Scientist: The surface this binder covers is made of a helix, some neighbouring strands and a short loop, on a VOC family protein from Rhizorhabdus. The binder is a helical minibinder of 77 residues.

The target sequence is MNNLLGGKFHQIAYVTADFDKGLEALRSAHGIERFLELRDIRFPIDRAGAVAHCHIALGRTGDLEIELIQPLSGAVDLYREPLGREGPLHFHHVAQRLDSLADLEALQATAKERGFAIPIDSESNGMTYFYADARATLGHYVEYIYGSPDYWAAVGAAIPEN

The starting binder is MTNKDKIIKYFAFLLMKHPWFSKETLKKLFDEYKEEIEKLDKESKKEVVDYLEKILDKLDDDIKEVVKEVIEEIKKS

In silico complex, binder last:
């Protein structure tokens, strides 16, 4: 699979220096009020033990998932980079769902072959994912996710609709 | 999907992600549906409890403690 943008896009993600101000901006300016708030969470970002510590919020509007990330500590440099700019929200990445682990692995190999850095390559109970650093071409990161049908059903139940 | 099914899938999500959470955070997330669970009929509450009891032996001891607390709260509601 050679098309690095051929998966099913489902998420737009922003980073913020201040979680509550970021949530307020989404609510007051854009009408997105309902979020699953996962505060003070820690998750692996690679297979070598690096851990990101963040607040994360997830909300859905139709088929689109909105993610807000506040980096707190640990391996979060990729999330901090946009925060030197003004404003409460900074676009960070788009995410694609893939139909199989094999498709995910093929896209990761293609991204590496084409010279993209892979700052995140990890897994967590029922899903496997990586980020490609496409800032030099697209202006942002791209996330690639494989999850089982049960994983996506659970995610769908957990993330509130707006 | 029924309200009971949505709650079970939400709990499945929390338990899939439990290593991301402290015990305190996990308990707060379980409590997000407390009012909805209290409104379920007896059969639906039993289905939620049965789900949680089925997976208990697969959980680490401290997570198991949190889930047992949730089970007891549902049984009393």
């Amino acid at each position: 699979m050679n098309n690095l943008l051929g998966g099913k896009f489902h998420q737009i993600a922003y980073v913020t220096a201040d979680f509550d101000k970021g949530l307020e901006a989404l609510r007051s300016a854009h009408g997105i009020e309902r979020f699953l708030e996962l505060r003070d969470i820690r998750f692996p970002i690679d297979r070598a033990g690096a851990v990101a510590h963040c607040h994360i919020a997830l909300g859905r509007t139709g088929d689109l998932e909105i993610e807000l990330i506040q980096p707190l500590s640990g391996a979060v440099d990729l999330y901090r980079e946009p925060l030197g700019r003004e404003g409460p929200l900074h676009f960070h990445h788009v995410a694609q769902r893939l139909d199989s682990l094999a498709d995910l692995e093929a896209l990761q190999a293609t991204a590496k072959e084409r010279g993209f850095a892979i700052p995140i390559d990890s897994e967590s109970n029922g899903m496997t994912y990586f980020y490609a650093d496409a800032r030099a071409t697209l202006g942002h990161y791209v996330e690639y996710i494989y999850g089982s049908p049960d994983y996506w059903a659970a995610v769908g139940a957990a993330i509130p609709e707006n | 999907m029924t309200n009971k099914d949505k709650i079970i899938k939400y709990f499945a999500f929390l338990l899939m992600k439990h290593p991301w959470f402290s015990k305190e955070t996990l308990k707060k997330l379980f409590d997000e549906y407390k009012e909805e669970i209290e409104k379920l009929d007896k059969e639906s509450k039993k289905e939620v409890v049965d789900y949680l009891e089925k997976i208990l032996d697969k959980l680490d001891d401290d997570i198991k403690e949190v889930v047992k607390e949730v089970i007891e709260e549902i049984k009393k509601s």

How do they fit together?

Colleague: Every structure and outcome here is computed, and none has been checked by experiment. The binder's first helix supplies most of the interface. Its K9, Y10, F13, M16 and K17 lie along the target helix, between Y151 and A158. Binder W20 rests on target I41, F43 and S124 and forms a backbone hydrogen bond with R42. Binder F21 and L29 cover target L38. Each mutant is compared with its parent, the best design up to that point.

Scientist: How do M to F at position 16 and L to F at position 52 together affect binding?

Colleague: Very unfavourably, by the prediction. Binder M16 lies against target Y151 and A154 and has a backbone hydrogen bond to N125, while L52, in the binder's third helix, has no lasting target contact. The mutant cannot be placed reliably on the target, and neither mutation can be singled out as the cause.

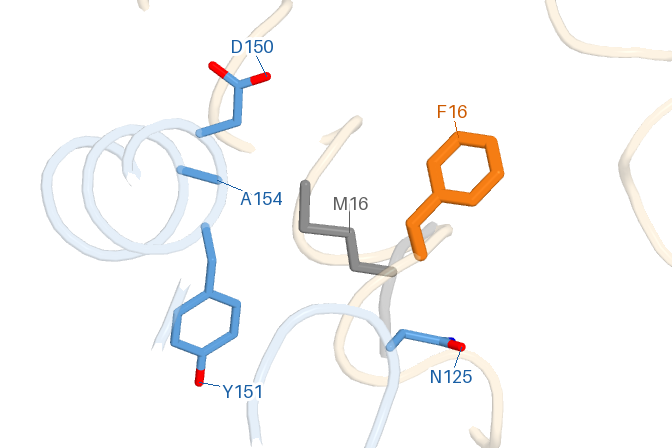
M to F at position 16, overlaid on the parent's pose, with the old side chain gray, the new one orange and target N125, D150, Y151 and A154 blue. These views use one predicted model apiece and draw its polar contacts as dashes; the text counts only contacts that most of the models share.

Scientist: Does K to W at position 9 represent an improvement?

Colleague: Yes, a large predicted improvement, and this mutant becomes the parent. The lysine leans only on target A157, whereas the tryptophan spreads over D150, A153, A154 and A157. Alanines leave a fairly flat, nonpolar helix face, which plausibly suits a broad ring.

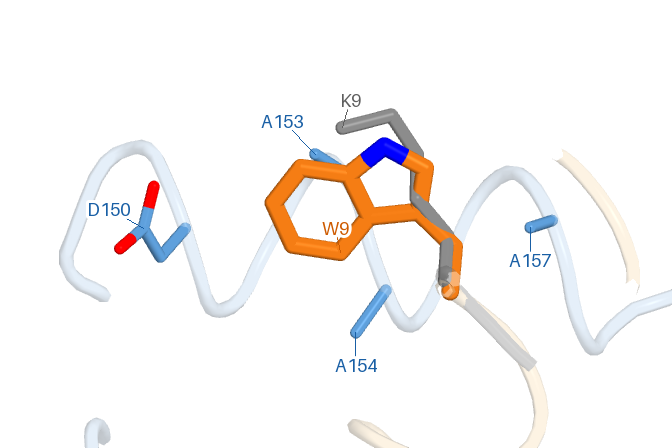
K to W at position 9, with target D150, A153, A154 and A157.

Scientist: Is M to Y at position 16 an improvement over the parent?

Colleague: No, it is predicted to be a long step backward. The tyrosine keeps the methionine's contacts with target D150, Y151 and A154 and adds packing against N125 and G126, but the backbone hydrogen bond to N125 disappears. In this parent, fitting the ring may disturb the approach to the target loop.

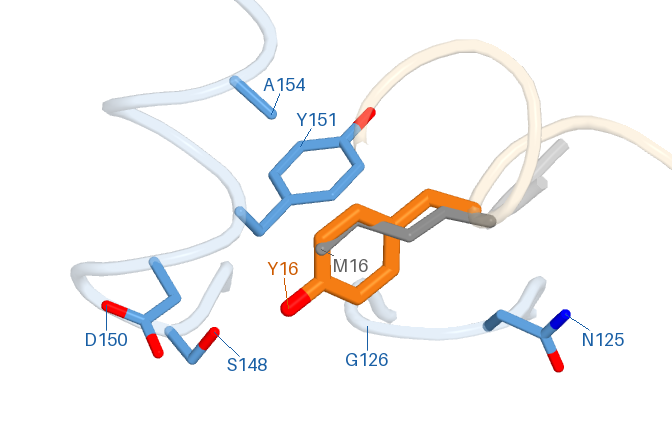
M to Y at position 16, with target N125, G126, S148, D150, Y151 and A154.

Scientist: Is the mutant with T to D at position 25 worse at binding than the parent?

Colleague: Yes, far worse in the modelling. T25, in the binder's second helix, only grazes target R39 and D40, yet with aspartate no dependable binding arrangement emerges. A negative charge near D40 could be unwelcome, though the positive R39 makes that uncertain.

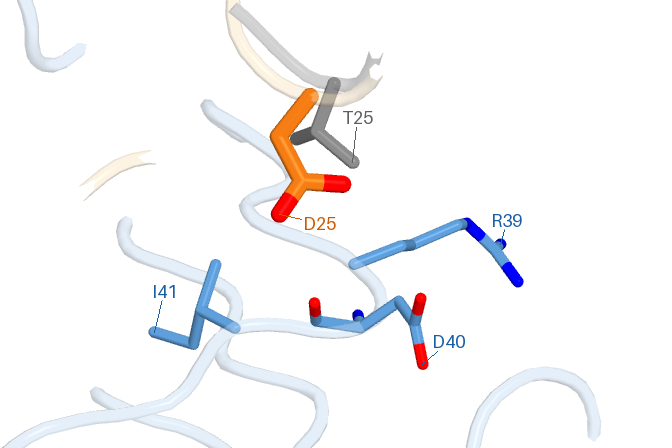
T to D at position 25, overlaid on the parent's pose, with target R39, D40 and I41.

Scientist: Is F to Q at position 21 expected to increase affinity?

Colleague: No, a large decrease is expected. F21 sits in the loop after the binder's first helix and covers target L38 and I41. With glutamine, the binder's placement becomes uncertain. A polar amide is probably a poor partner for those greasy side chains.

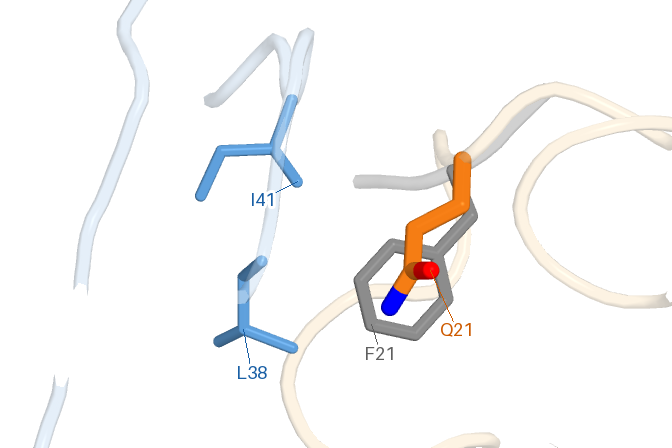
F to Q at position 21, with target L38 and I41.

Scientist: What is the effect of D to P at position 57?

Colleague: Neutral: predicted binding is essentially unaltered, and the parent stays. Neither residue holds a contact with the target from this spot in the binder's third helix. Proline often disrupts helices, but no penalty is apparent here.

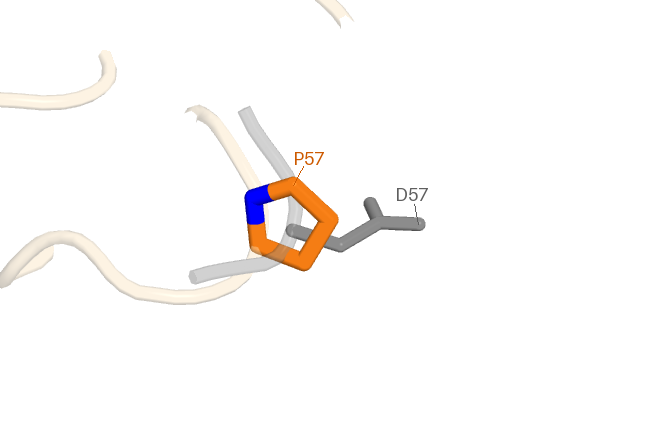
D to P at position 57, with no target residue near enough to draw.

Scientist: Does K to H at position 17 improve binding?

Colleague: Yes, an improvement is predicted, and H17 is carried forward. The lysine hydrogen bonds to target S124 and Y151. The histidine keeps both the bond and the packing with Y151, while S124 now takes a backbone hydrogen bond from binder M16. A compact polar ring may let this end of the helix settle more closely.

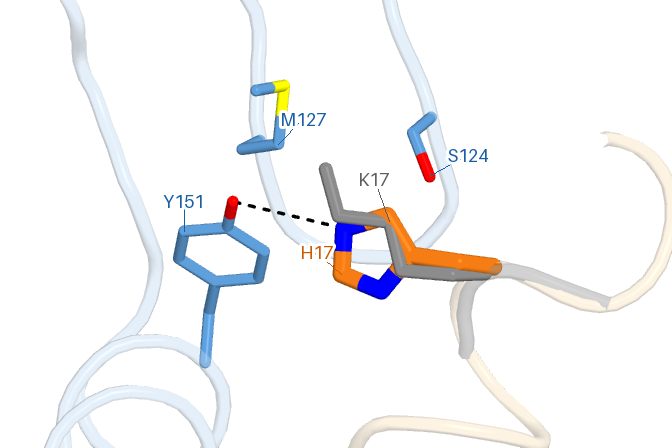
K to H at position 17, with target S124, M127 and Y151.

Scientist: Is W to Y at position 9 an advance on this parent?

Colleague: No, the prediction is a big step backward. Tyrosine still lies on target A153, A154 and A157, but lacks the tryptophan's contact with D150. That loss may contribute in this parent, though it seems a small change for so large a drop.

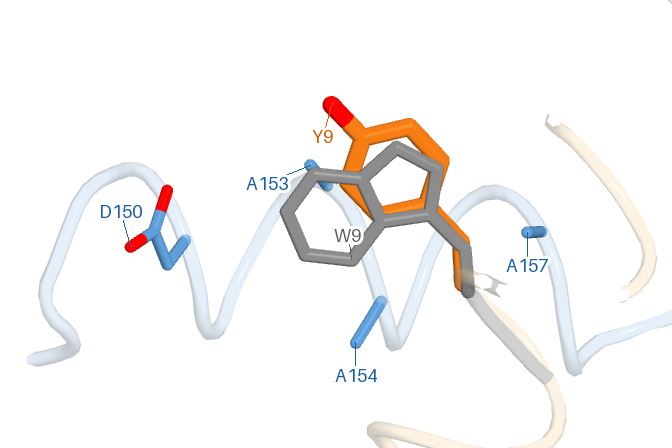
W to Y at position 9, with target D150, A153, A154 and A157.

Scientist: Take F to I at position 21 together with T to D at position 25. Is that worse than the parent?

Colleague: Yes, it is predicted to be much worse. In the parent, F21 covers target L38 and I41, and T25 brushes R39. The mutant has no trustworthy position on the target, so there are no new contacts to read, and this pair alone cannot show which mutation does the harm.

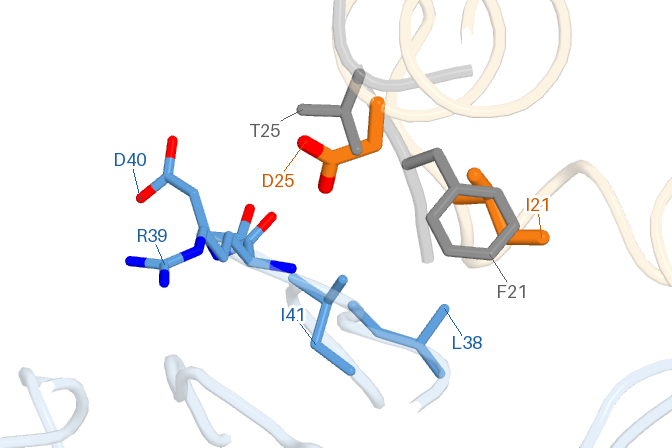
F to I at position 21 and T to D at position 25, overlaid on the parent's pose, with target L38, R39, D40 and I41.

Scientist: Should T to D at position 25 alone raise affinity, now that the parent has H17?

Colleague: No, a steep fall is expected. The threonine's light touch on target R39 again gives way to an uncertain complex. The aspartate is therefore enough to do the damage, perhaps through its charge or an effect on the binder's second helix.

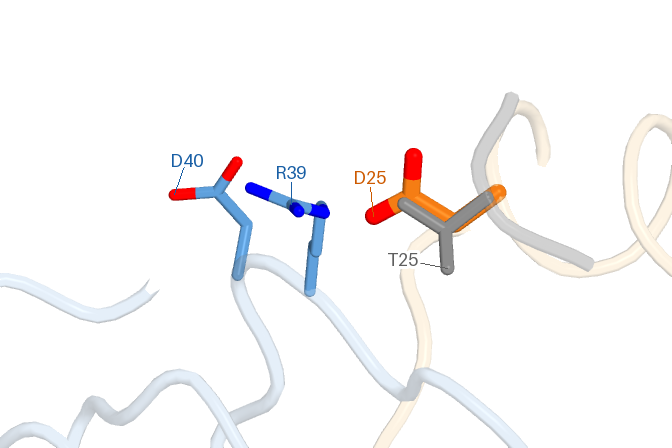
T to D at position 25, with target R39 and D40.

Scientist: How would you characterise Y to G at position 33?

Colleague: Unfavourable: modelled binding suffers badly. Y33, in the binder's second helix, just reaches target A157, and glycine makes no stable contact. Binder W20 gains packing on target R42 and M127, while M16 loses its backbone bond to S124. Swapping a large ring for flexible glycine may loosen the binder's fold and shift the interface.

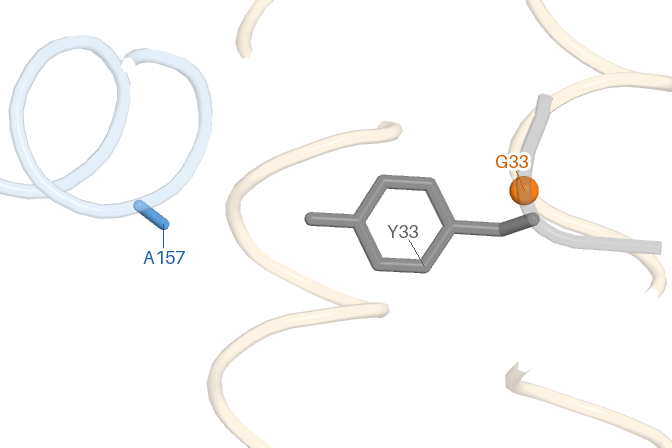
Y to G at position 33, with target A157.

Scientist: Does M to I at position 16 represent an improvement?

Colleague: No, a predicted regression. Isoleucine retains target N125 and Y151, but gives up D150, A154 and the backbone bond to S124. Being shorter and branched near the backbone, it probably cannot span from the target loop to the helix as well as methionine does.

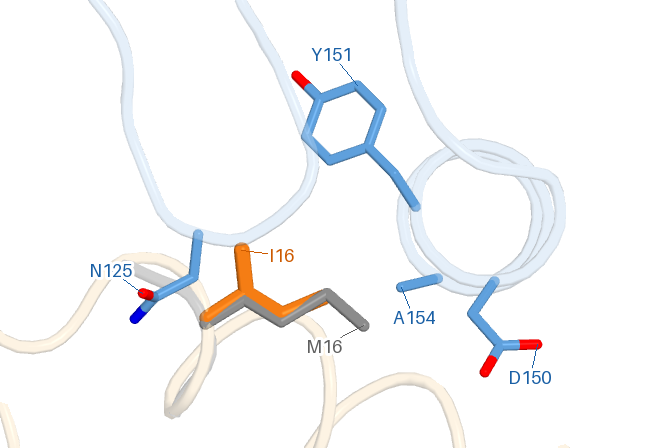
M to I at position 16, with target N125, D150, Y151 and A154.

Scientist: Is F to I at position 21, by itself, better than the parent?

Colleague: No, it is a major setback in the prediction. Isoleucine only skims target L38 and I41, which the phenylalanine covers. Binder W20 and T25 pick up contacts, but binder K6 loses target A157, M16 its bond to S124, and L29 its hold on L38. Being hydrophobic seems insufficient here without the ring's reach and shape.

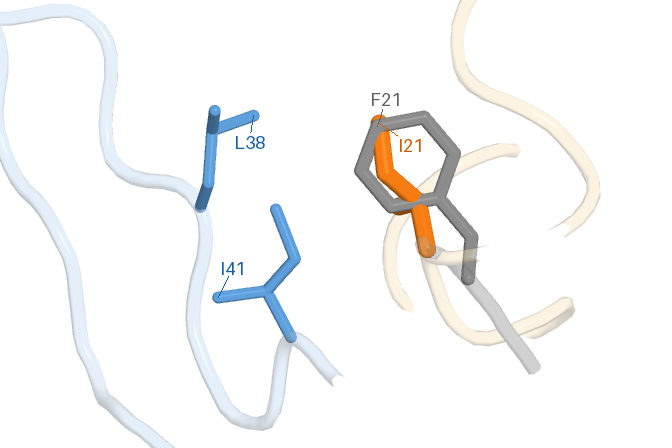
F to I at position 21, with target L38 and I41.

Scientist: Is Y to S at position 10 with M to Y at position 16 worse than the parent?

Colleague: No, it is predicted to be better, and both mutations are kept. Binder S10 preserves the old contact with target A158 and adds a hydrogen bond to the backbone of A157. Binder Y16 lies against target N125, G126, Y151 and A154. It lacks the methionine's contacts with D150 and S124, but this time the backbone bond to N125 survives. Since Y16 fares badly in an earlier parent, S10 or H17 may help accommodate it, but neither new mutation can be credited separately.

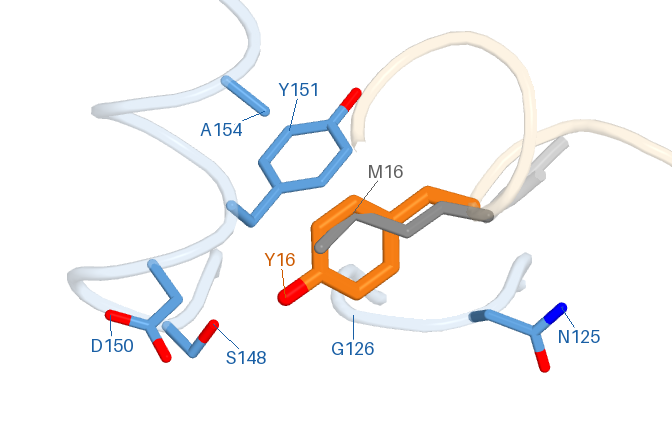
M to Y at position 16, with target N125, G126, S148, D150, Y151 and A154.

Scientist: Is Y to T at position 16 expected to strengthen binding?

Colleague: No, much weaker binding is expected. Threonine touches only target N125, losing the backbone bond to it along with G126, Y151 and A154. Binder W9 also slips off target A157. The side chain is probably too short to bridge the loop and the helix.

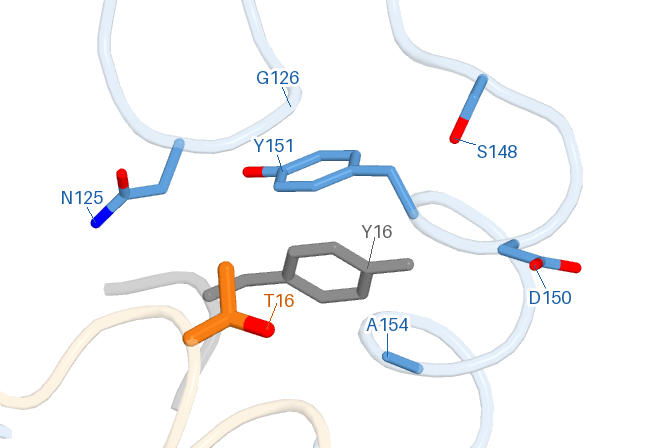
Y to T at position 16, with target N125, G126, S148, D150, Y151 and A154.

Scientist: What does D to L at position 60 do to binding?

Colleague: The computed effect is neutral, so the parent is retained. This binder loop position has no persistent target contact with either residue. Elsewhere, binder H17 gains packing on target S124, and W20 on M127, without evident benefit.

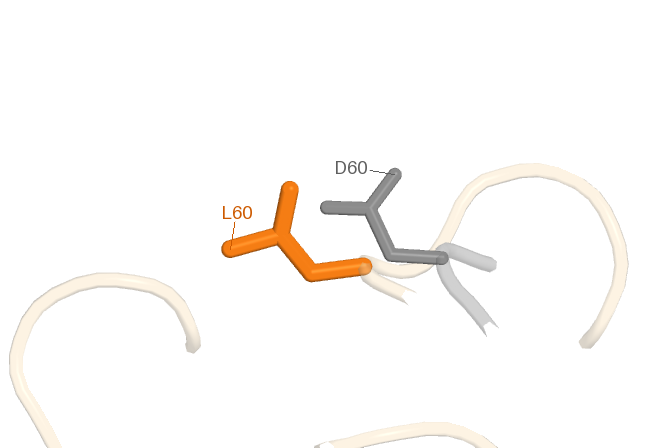
D to L at position 60, with no target residue near enough to draw.

Scientist: Does I to E at position 55 bring an improvement?

Colleague: No, a severe regression is predicted. Neither residue engages the target from this place in the binder's third helix, so the contacts don't explain it. Possibly the isoleucine supports the binder's core, where a charge would be costly.

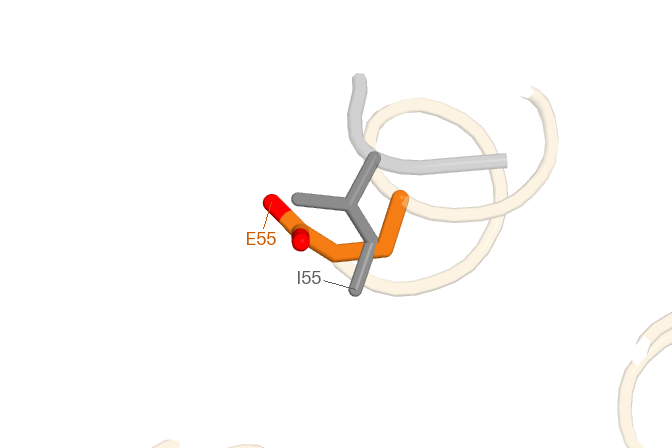
I to E at position 55, with no target residue near enough to draw.

Scientist: Is W to K at position 9 an improvement over the parent?

Colleague: No, it is predicted to be on par, and W9 stays. Lysine reaches target A153 and A157 but drops D150 and A154. Tryptophan's earlier advantage thus seems to depend on context, and may matter less once the binder has S10, Y16 and H17.

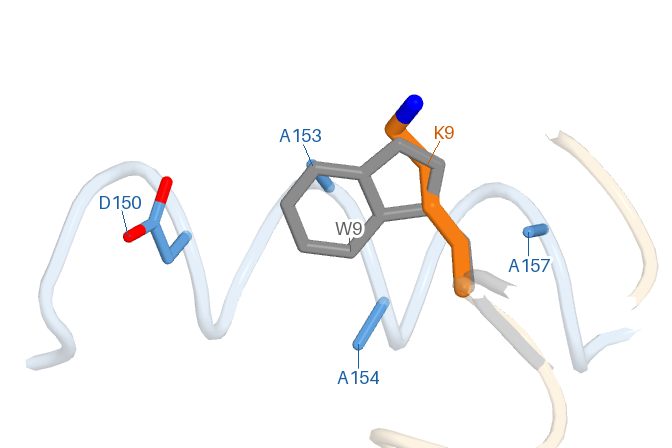
W to K at position 9, with target D150, A153, A154 and A157.

Scientist: Which design comes out best overall?

Colleague: The one with K to W at position 9, Y to S at position 10, M to Y at position 16 and K to H at position 17. It is predicted to bind far better than the starting binder, and its interface is modelled with confidence.

Its sequence is MTNKDKIIWSFAFLLYHHPWFSKETLKKLFDEYKEEIEKLDKESKKEVVDYLEKILDKLDDDIKEVVKEVIEEIKKS

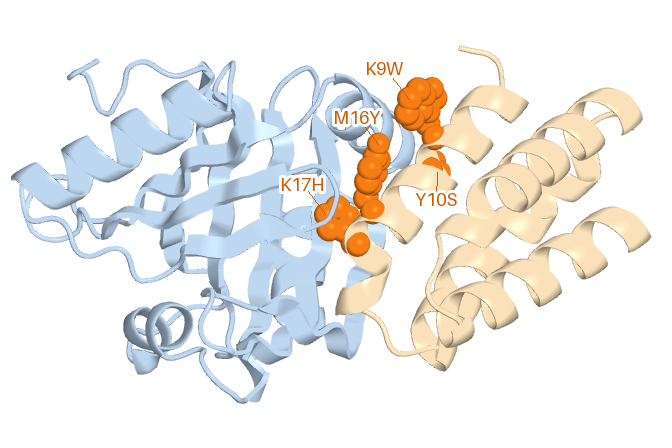
The whole final complex, with the target pale blue, the binder pale orange and the side chains that differ from the start as orange spheres.

Scientist: So what does this target want from a binder?

Colleague: The predictions favor nonpolar cover of the target's alanine-rich helix and neighbouring strands, supported by hydrogen bonds. On the binder, they favor histidine at 17, bonded to target Y151, and a long side chain at 16 reaching from target N125 to A154: methionine, or tyrosine when S10 and H17 are present. Serine at 10 offers a bond to the target backbone. Tryptophan suits position 9, although lysine matches it in the final setting. Position 21 does best with phenylalanine over target L38 and I41. Binder F13, W20 and L29 also carry the interface, but no mutant tests them.

The predictions argue against isoleucine or threonine at 16, glutamine or isoleucine at 21, tyrosine at 9 and aspartate at 25. They also favor keeping binder Y33 and I55, which have little or no target contact but may support the fold that presents the interface.